# Side-chain changes in a minibinder against an SprT-like protein

Target, an SprT-like domain-containing protein from Alphaproteobacteria: MNVSVDPVTLLIKPTKETYDRLQQAHEYFNKALFGGMLPNALITFQRRKGTFGYFAGGRFANEAGQVADEIALNPMHFASRSQKDILGTLVHEIVHQWQRHEGQPGRGRYHNREWAEKMKALGLQPSDTGVEGGKETGEAVSHYIVAAGPFDLAADKLLGKGFALVWKDAPEAAPAGGEGEAEPAAPKSGRRVRYACPVCDLKAWAKHDVRLLCGTDNALMTPSE

Starting design, an 82-residue minibinder: QDEGLSPEERRERRRERREEDRRDEERRERELRERYPDHPEYRRFIFGEDDEDAERDRDVYFEFDPNFVFDEDLGRFVYRRR

A model of the two together, with the target as the first chain:
Amino acid sequence: MNVSVDPVTLLIKPTKETYDRLQQAHEYFNKALFGGMLPNALITFQRRKGTFGYFAGGRFANEAGQVADEIALNPMHFASRSQKDILGTLVHEIVHQWQRHEGQPGRGRYHNREWAEKMKALGLQPSDTGVEGGKETGEAVSHYIVAAGPFDLAADKLLGKGFALVWKDAPEAAPAGGEGEAEPAAPKSGRRVRYACPVCDLKAWAKHDVRLLCGTDNALMTPSE
Amino acid sequence: QDEGLSPEERRERRRERREEDRRDEERRERELRERYPDHPEYRRFIFGEDDEDAERDRDVYFEFDPNFVFDEDLGRFVYRRR
Repeated sequence: MNVSVDPVTLLIKPTKETYDRLQQAHEYFNKALFGGMLPNALITFQRRKGTFGYFAGGRFANEAGQVADEIALNPMHFASRSQKDILGTLVHEIVHQWQRHEGQPGRGRYHNREWAEKMKALGLQPSDTGVEGGKETGEAVSHYIVAAGPFDLAADKLLGKGFALVWKDAPEAAPAGGEGEAEPAAPKSGRRVRYACPVCDLKAWAKHDVRLLCGTDNALMTPSE
Repeated sequence: QDEGLSPEERRERRRERREEDRRDEERRERELRERYPDHPEYRRFIFGEDDEDAERDRDVYFEFDPNFVFDEDLGRFVYRRR
């Protein structure tokens, strides 16, 4: 063999290093924040544009018919997010796991009041804007970390022991724009236009360039947005 | 504030609250669909419509990046710069 491989390179085990850490974090937060009552999950990396992660209940099954939930993390942003923010995403998904096993989840994609109250109890304030004042429920919900809350303290303790997810996108990986580079075609701008009656202010939504008459006032409704 | 209620009355009040939440959820979804009826990217991302994995995603809950926002003029989601 005339070409040698660096022996240190052969010893690197990125899969084991990463998933051992993810397993460790889930077990730690389960014990610290959820009483140790939650089952293990299968944690995956999923590059879903516009998200930090997701929870999918009962996604996997083995031959014995046992099921495991999926907790997906989007690694696209690991280089730009703090370790604590990534752990915040993990716990955000564990709250959905908690809700599946102990609570009453809403329809898929919807973050209901029960979920929001559990997040708040853990010091993860729901917010659709990611900052103070955002909506706490809905389909498109995120959160921010409340300083000195239960999550914040638990995460600091784990991080203080040297926990880190060290593998992240290489500098030449597709940038954030790459996953969103495909420009939607102009037909996607077919949103409805708001019309209003100039007499009674009756509102209606319709395609642009439509002639609408207010039946009460027999007046041509005009675009108002 | 269940003081003075029997266990059965407390269960009934919890059931009523869940039903109210369900109705509010449905009403809000209808309002959003009326707002964006011809925006397939919005409907796909928010409601999972026309997603080939829609059946598999029945119980999926996403954590949004709050910087990925819907631009009504472009009819698509974009990353907001800071």

In the starting design, the binder's first strand (Tyr61 to Phe64) paired with the target strand spanning Phe52 to Phe55, and reached target His92 and His96. The binder's first helix met the target loop carrying Arg107 and Tyr110, while its second lay against target Gly50, Thr51 and Glu139. All structures were predicted, and every effect described here reflects a computed assessment of the interface rather than a measurement.

## The first strand and surrounding loops

The first mutant was D57S/D59K. Binder Asp57 had formed a salt bridge with target Arg59, while binder Asp59 only grazed target Phe55 to Gly57. The result was a large predicted loss, with no reliable binding pose. Removing both acids and adding a lysine may have been unfavorable beside this arginine-rich surface.

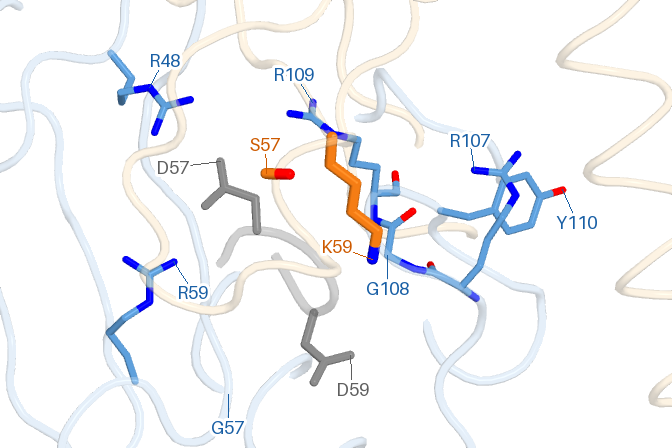
D57S/D59K overlaid on the earlier pose near target Arg59 and Arg107, with old side chains gray, new ones orange and target residues blue. In every panel, a dashed line is a polar contact in that particular model; the discussion ignores those that don't recur across predictions.

G48W/Y61L altered a loop glycine that brushed target Arg109 and a strand tyrosine that lay against target His96 and Arg107 to Tyr110. This mutant badly underperformed the start in silico and could not be placed with confidence. Leucine may have filled the tyrosine's site poorly, or tryptophan may have strained the loop.

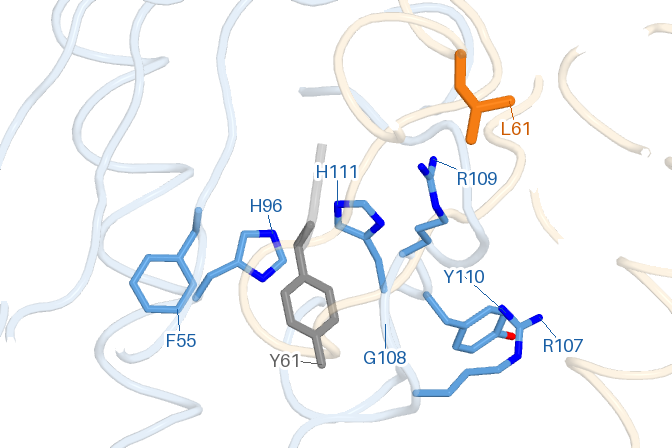
Y61L overlaid on the earlier pose, with target Phe55, His96 and Tyr110.

In E41L/D73E, neither the second-helix glutamate nor the loop aspartate had made a lasting target contact. By the model, the mutant was far less likely to bind. No dependable pose emerged, which the contacts did not explain.

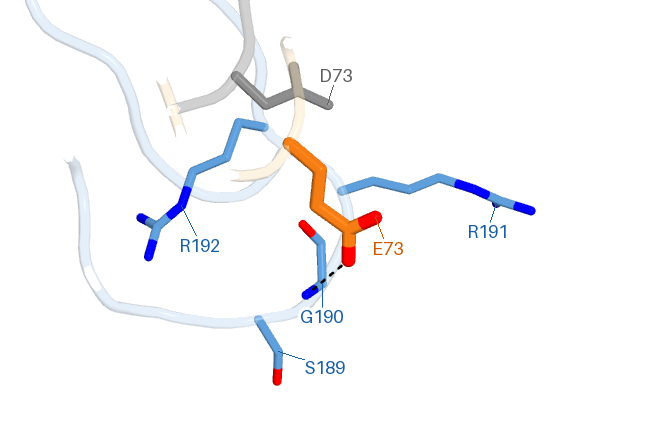
D73E with target Ser189 to Arg192.

## The first helix, central loop and strands

E25H/D57G replaced first-helix Glu25, which touched target Tyr110 and formed a salt bridge with Arg107, and loop Asp57, the partner of target Arg59. The pair gave a predicted gain and was carried forward. In a shifted pose, His25 stayed against target Tyr110 and hydrogen-bonded to Glu139, while Gly57 made no steady contact. Binder Asp53 took over the bridge to target Arg59, and binder Asp21 reached target Asn112. Histidine plausibly suited an aromatic and an acidic neighbor, although glycine's flexibility could also have helped.

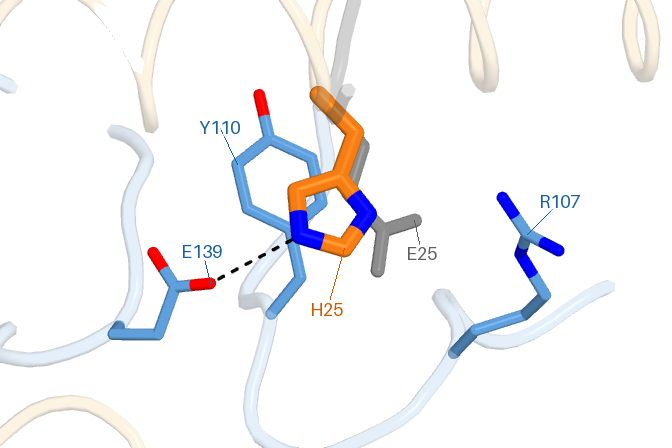
E25H with target Arg107, Tyr110 and Glu139, the old binder overlaid on the new pose.

Y61I/F77W changed the tyrosine lying against target His96, Gly106, Arg109 and Tyr110, along with a third-strand phenylalanine that had no steady contact. It fell far short of the best design so far in silico. Ile61 kept the backbone pairing with target Phe55 and touched His96 and His111, but lost the hydrogen bond to Gly106 and the contacts with Arg109 and Tyr110. Trp77 remained unengaged. An aliphatic side chain probably could not replace the tyrosine's ring and hydroxyl.

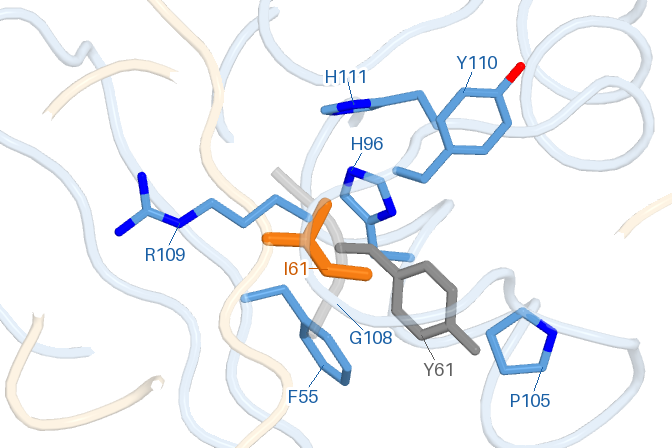
Y61I with target Phe55, His96 and His111.

H25I/Y79H removed the histidine beside target Tyr110 and Glu139, and a third-strand tyrosine that touched target His77 and hydrogen-bonded to the Gly50 backbone. A predicted loss followed. Ile25 rested against target Arg107 and Tyr110 but could not hydrogen-bond to Glu139, and the shorter His79 held no contact. Either missing bond could have mattered.

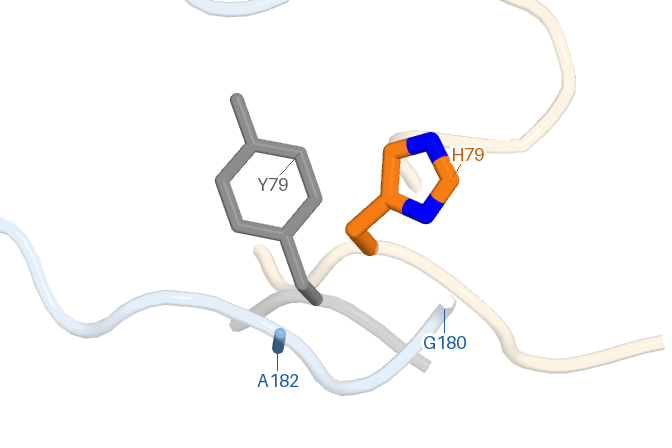
Y79H with target Gly180 and Ala182, the old binder overlaid on the new pose.

H25E/F45Q restored the original glutamate and replaced second-helix Phe45, which covered target Gly50 and Thr51 and bonded through its backbone to Arg109. The model rated this mutant much less likely to bind. The pose moved, neither new residue held a contact, and binder Asp21 left target Asn112. Glutamate may have been repelled by target Glu139 in the arrangement that histidine had occupied.

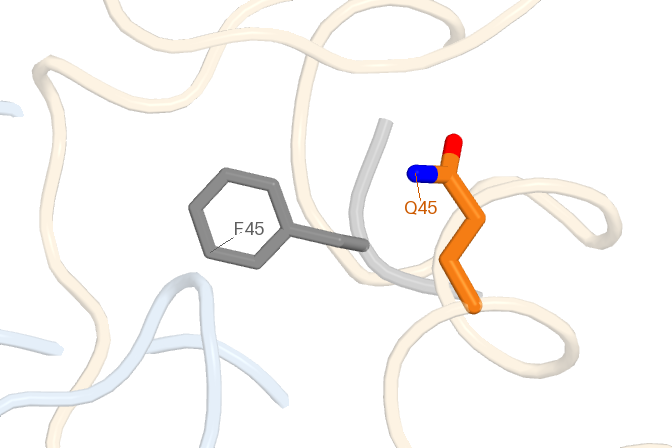
F45Q, with the old binder overlaid on the new pose and no target residue close enough to draw.

H25E/D59F paired the same reversion with a change at loop Asp59, which now lay against target Arg107 and Gly108 and hydrogen-bonded to the latter's backbone. The predicted loss was large, and the model found no convincing pose. Phenylalanine's side chain could not supply that bond, though the loss of His25 may have contributed.

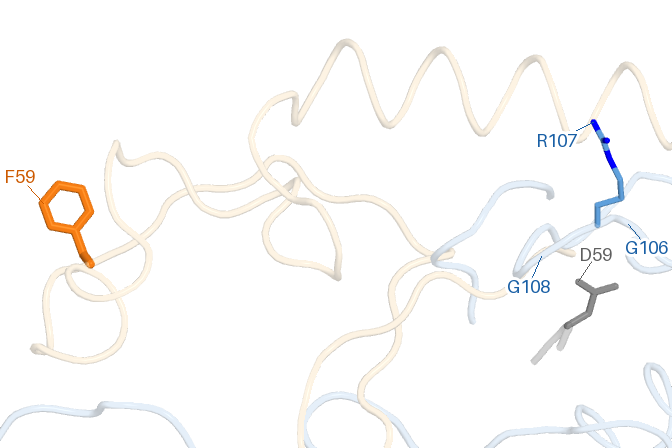
D59F overlaid on the earlier pose, with target Gly106 to Gly108.

E63I/Y79R changed Tyr79, at target Gly50 and His77, together with first-strand Glu63. This glutamate touched target Phe52 and His92 and hydrogen-bonded to Thr89 and His143, close to the like-charged Glu93. The mutant underperformed severely in silico, and its placement was uncertain. Isoleucine probably left polar partners unsatisfied, while arginine would have added positive charge near target Lys49.

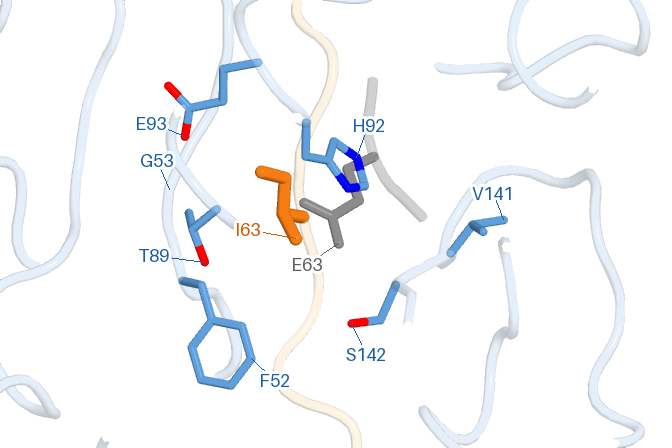
E63I with target Phe52, Thr89, His92 and Glu93.

Y61L/R76Y again took the tyrosine away from target His96 and Tyr110, this time also changing a third-strand arginine with no lasting contact. Binding was predicted to be far less likely, and no trustworthy pose was obtained. The recurring losses with aliphatic residues at position 61 suggested a need for tyrosine, although none was tested alone.

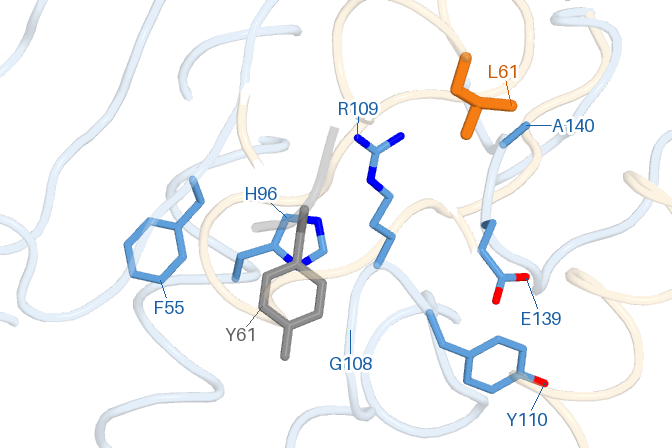
Y61L overlaid on the earlier pose, with target Phe55, His96 and Arg109.

## The helices and the edges of the site

L32P/R76L altered first-helix Leu32, which just reached target Glu139, and the unengaged Arg76. It produced a large predicted loss. Both new residues only skimmed the target, and in the shifted pose binder Asp21 and His25 left target Asn112 and Tyr110, respectively. Proline may have distorted the helix carrying them.

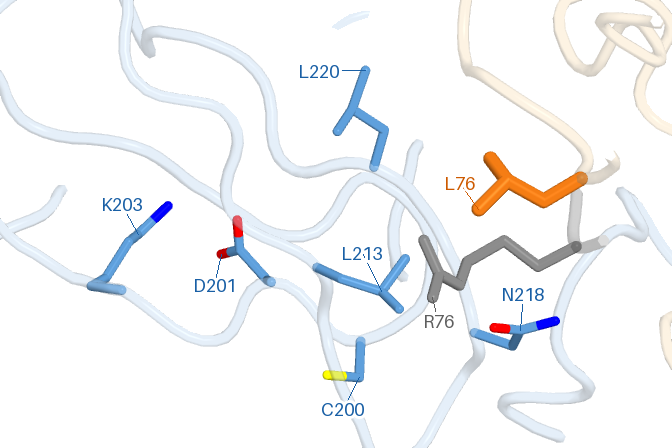
R76L with target Leu213 and Asn218.

F45R/E63H replaced the phenylalanine over target Gly50 and Thr51 and the glutamate bonded to target Thr89 and His143. It performed about as well in silico as the best design so far and was not retained. Arg45 kept contact with target Gly50 and added a hydrogen bond to the Lys49 backbone. His63 preserved the strand pairing and bonded to target Thr89 and Ser142. Both positions appeared to tolerate substitutes that maintained the main contacts, though opposing effects could have cancelled.

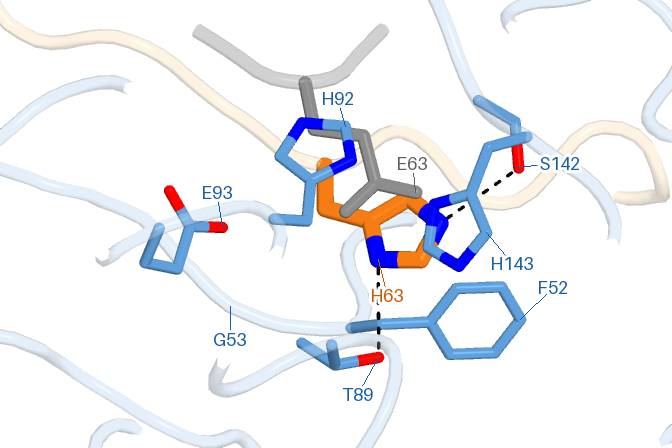
E63H with target Thr89, His92, Glu93 and Ser142.

R58Y/D59E changed adjacent loop residues: Arg58, near the like-charged target Arg59, and Asp59, bonded to target Gly108. The mutant was much less likely to bind, by the model, and lacked a credible pose. Since glutamate retained the charge, aspartate's shorter reach may have mattered, but the tyrosine's effect could not be separated.

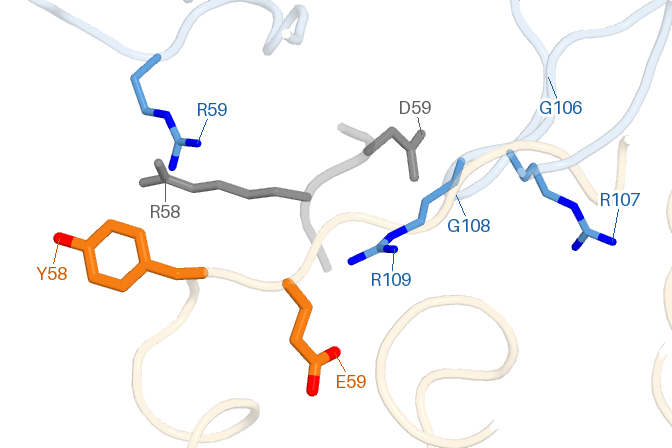
R58Y/D59E overlaid on the earlier pose, with target Arg59, Arg107 and Gly108.

R22K/I46M involved marginal contacts, from first-helix Arg22 to target Arg107 and from second-helix Ile46 to target Arg109, Glu139 and Ala140. This mutant underperformed in silico. Met46 settled against target Ala140, but Lys22 sat near the positive Arg107, and binder Phe45 and Pro66 lost contact with target Thr51 and Gly130, respectively. Repulsion and looser packing may have outweighed the added contact.

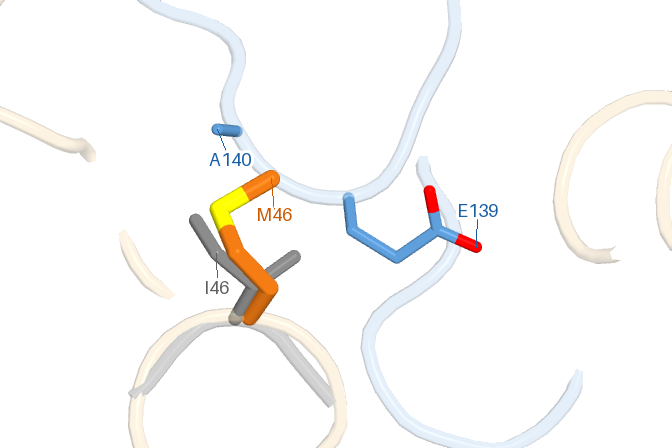
I46M with target Glu139 and Ala140, the old binder overlaid on the new pose.

## The strands and central loop

E63D/F64Y shortened the acid bonded to target Thr89 and His143 and added a hydroxyl to the ring resting on target Ala140. It outperformed the best design so far in silico, and both changes were kept. Asp63 maintained the strand pairing and hydrogen-bonded to target Thr89 and Ser142, though it remained near Glu93. Tyr64 gave up a backbone bond to target Val141, but bonded to Arg109 and extended its packing to Glu139. A closer polar fit at either position could have explained the gain.

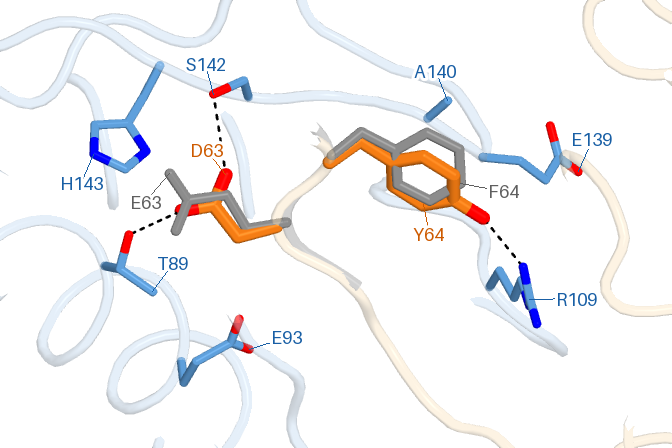
E63D/F64Y with target Thr89, Arg109, Glu139 and Ser142.

R58Y/R76Y replaced Arg58, which now touched target Arg59 and bonded to the target Gly57 backbone, and the unengaged Arg76. The outcome was a predicted loss. Tyr58 stayed against target Arg59 without the hydrogen bond, Tyr76 reached target Arg191, and binder Asp59 lost contact with target Arg107. Disturbing the loop may have cost more than relieving the charge repulsion gained.

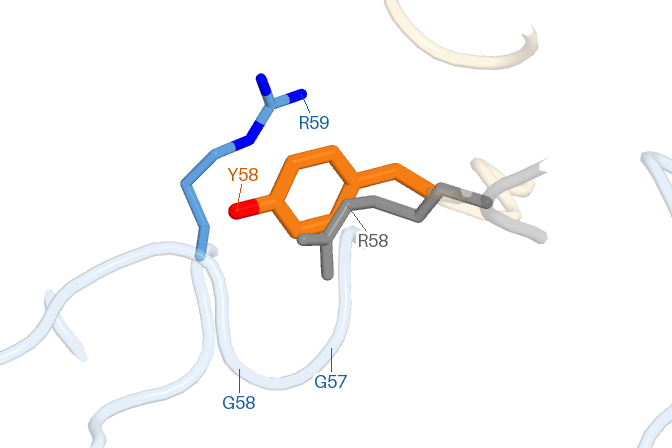
R58Y with target Gly57 to Arg59, the old binder overlaid on the new pose.

## The resulting interface

The best design overall, E25H/D57G/E63D/F64Y, had a confidently modelled interface and far outperformed the start in silico.

Final sequence: QDEGLSPEERRERRRERREEDRRDHERRERELRERYPDHPEYRRFIFGEDDEDAERGRDVYFDYDPNFVFDEDLGRFVYRRR

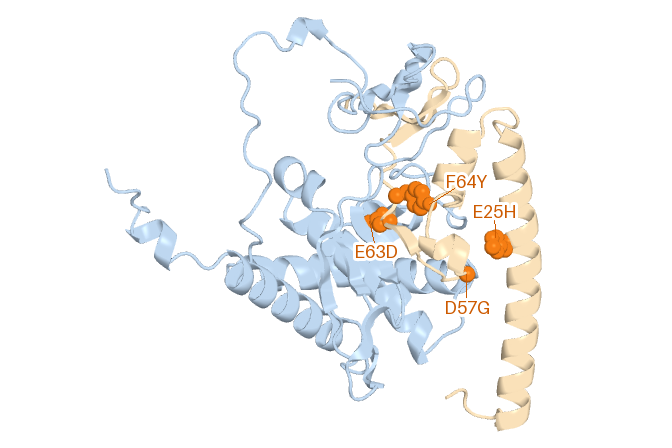
The final complex, with the target pale blue, the binder pale orange and side chains that differ from the start shown as orange spheres.

Because changes came in pairs, preferences at single positions remained inferences. The predictions favored a binder strand paired with target Phe52 to Phe55. On that strand, they favored tyrosine at 61 against target His96 and Tyr110, a hydrogen-bonding residue at 63 facing target Thr89 (aspartate, with glutamate or histidine tolerated), and tyrosine at 64 reaching target Arg109 and Glu139.

Around the strand, the preferred combination had binder His25 between target Tyr110 and Glu139, a flexible Gly57, and Arg58 and Asp59 bonding to the target's loop backbones. Binder Tyr79 and Phe45 covered the region around target Gly50, with arginine an apparent alternative at 45. The predictions disfavored mutants with aliphatic residues at 61 or 63, larger residues at 59, proline in the first helix, or a return to glutamate at 25 once Gly57 was present.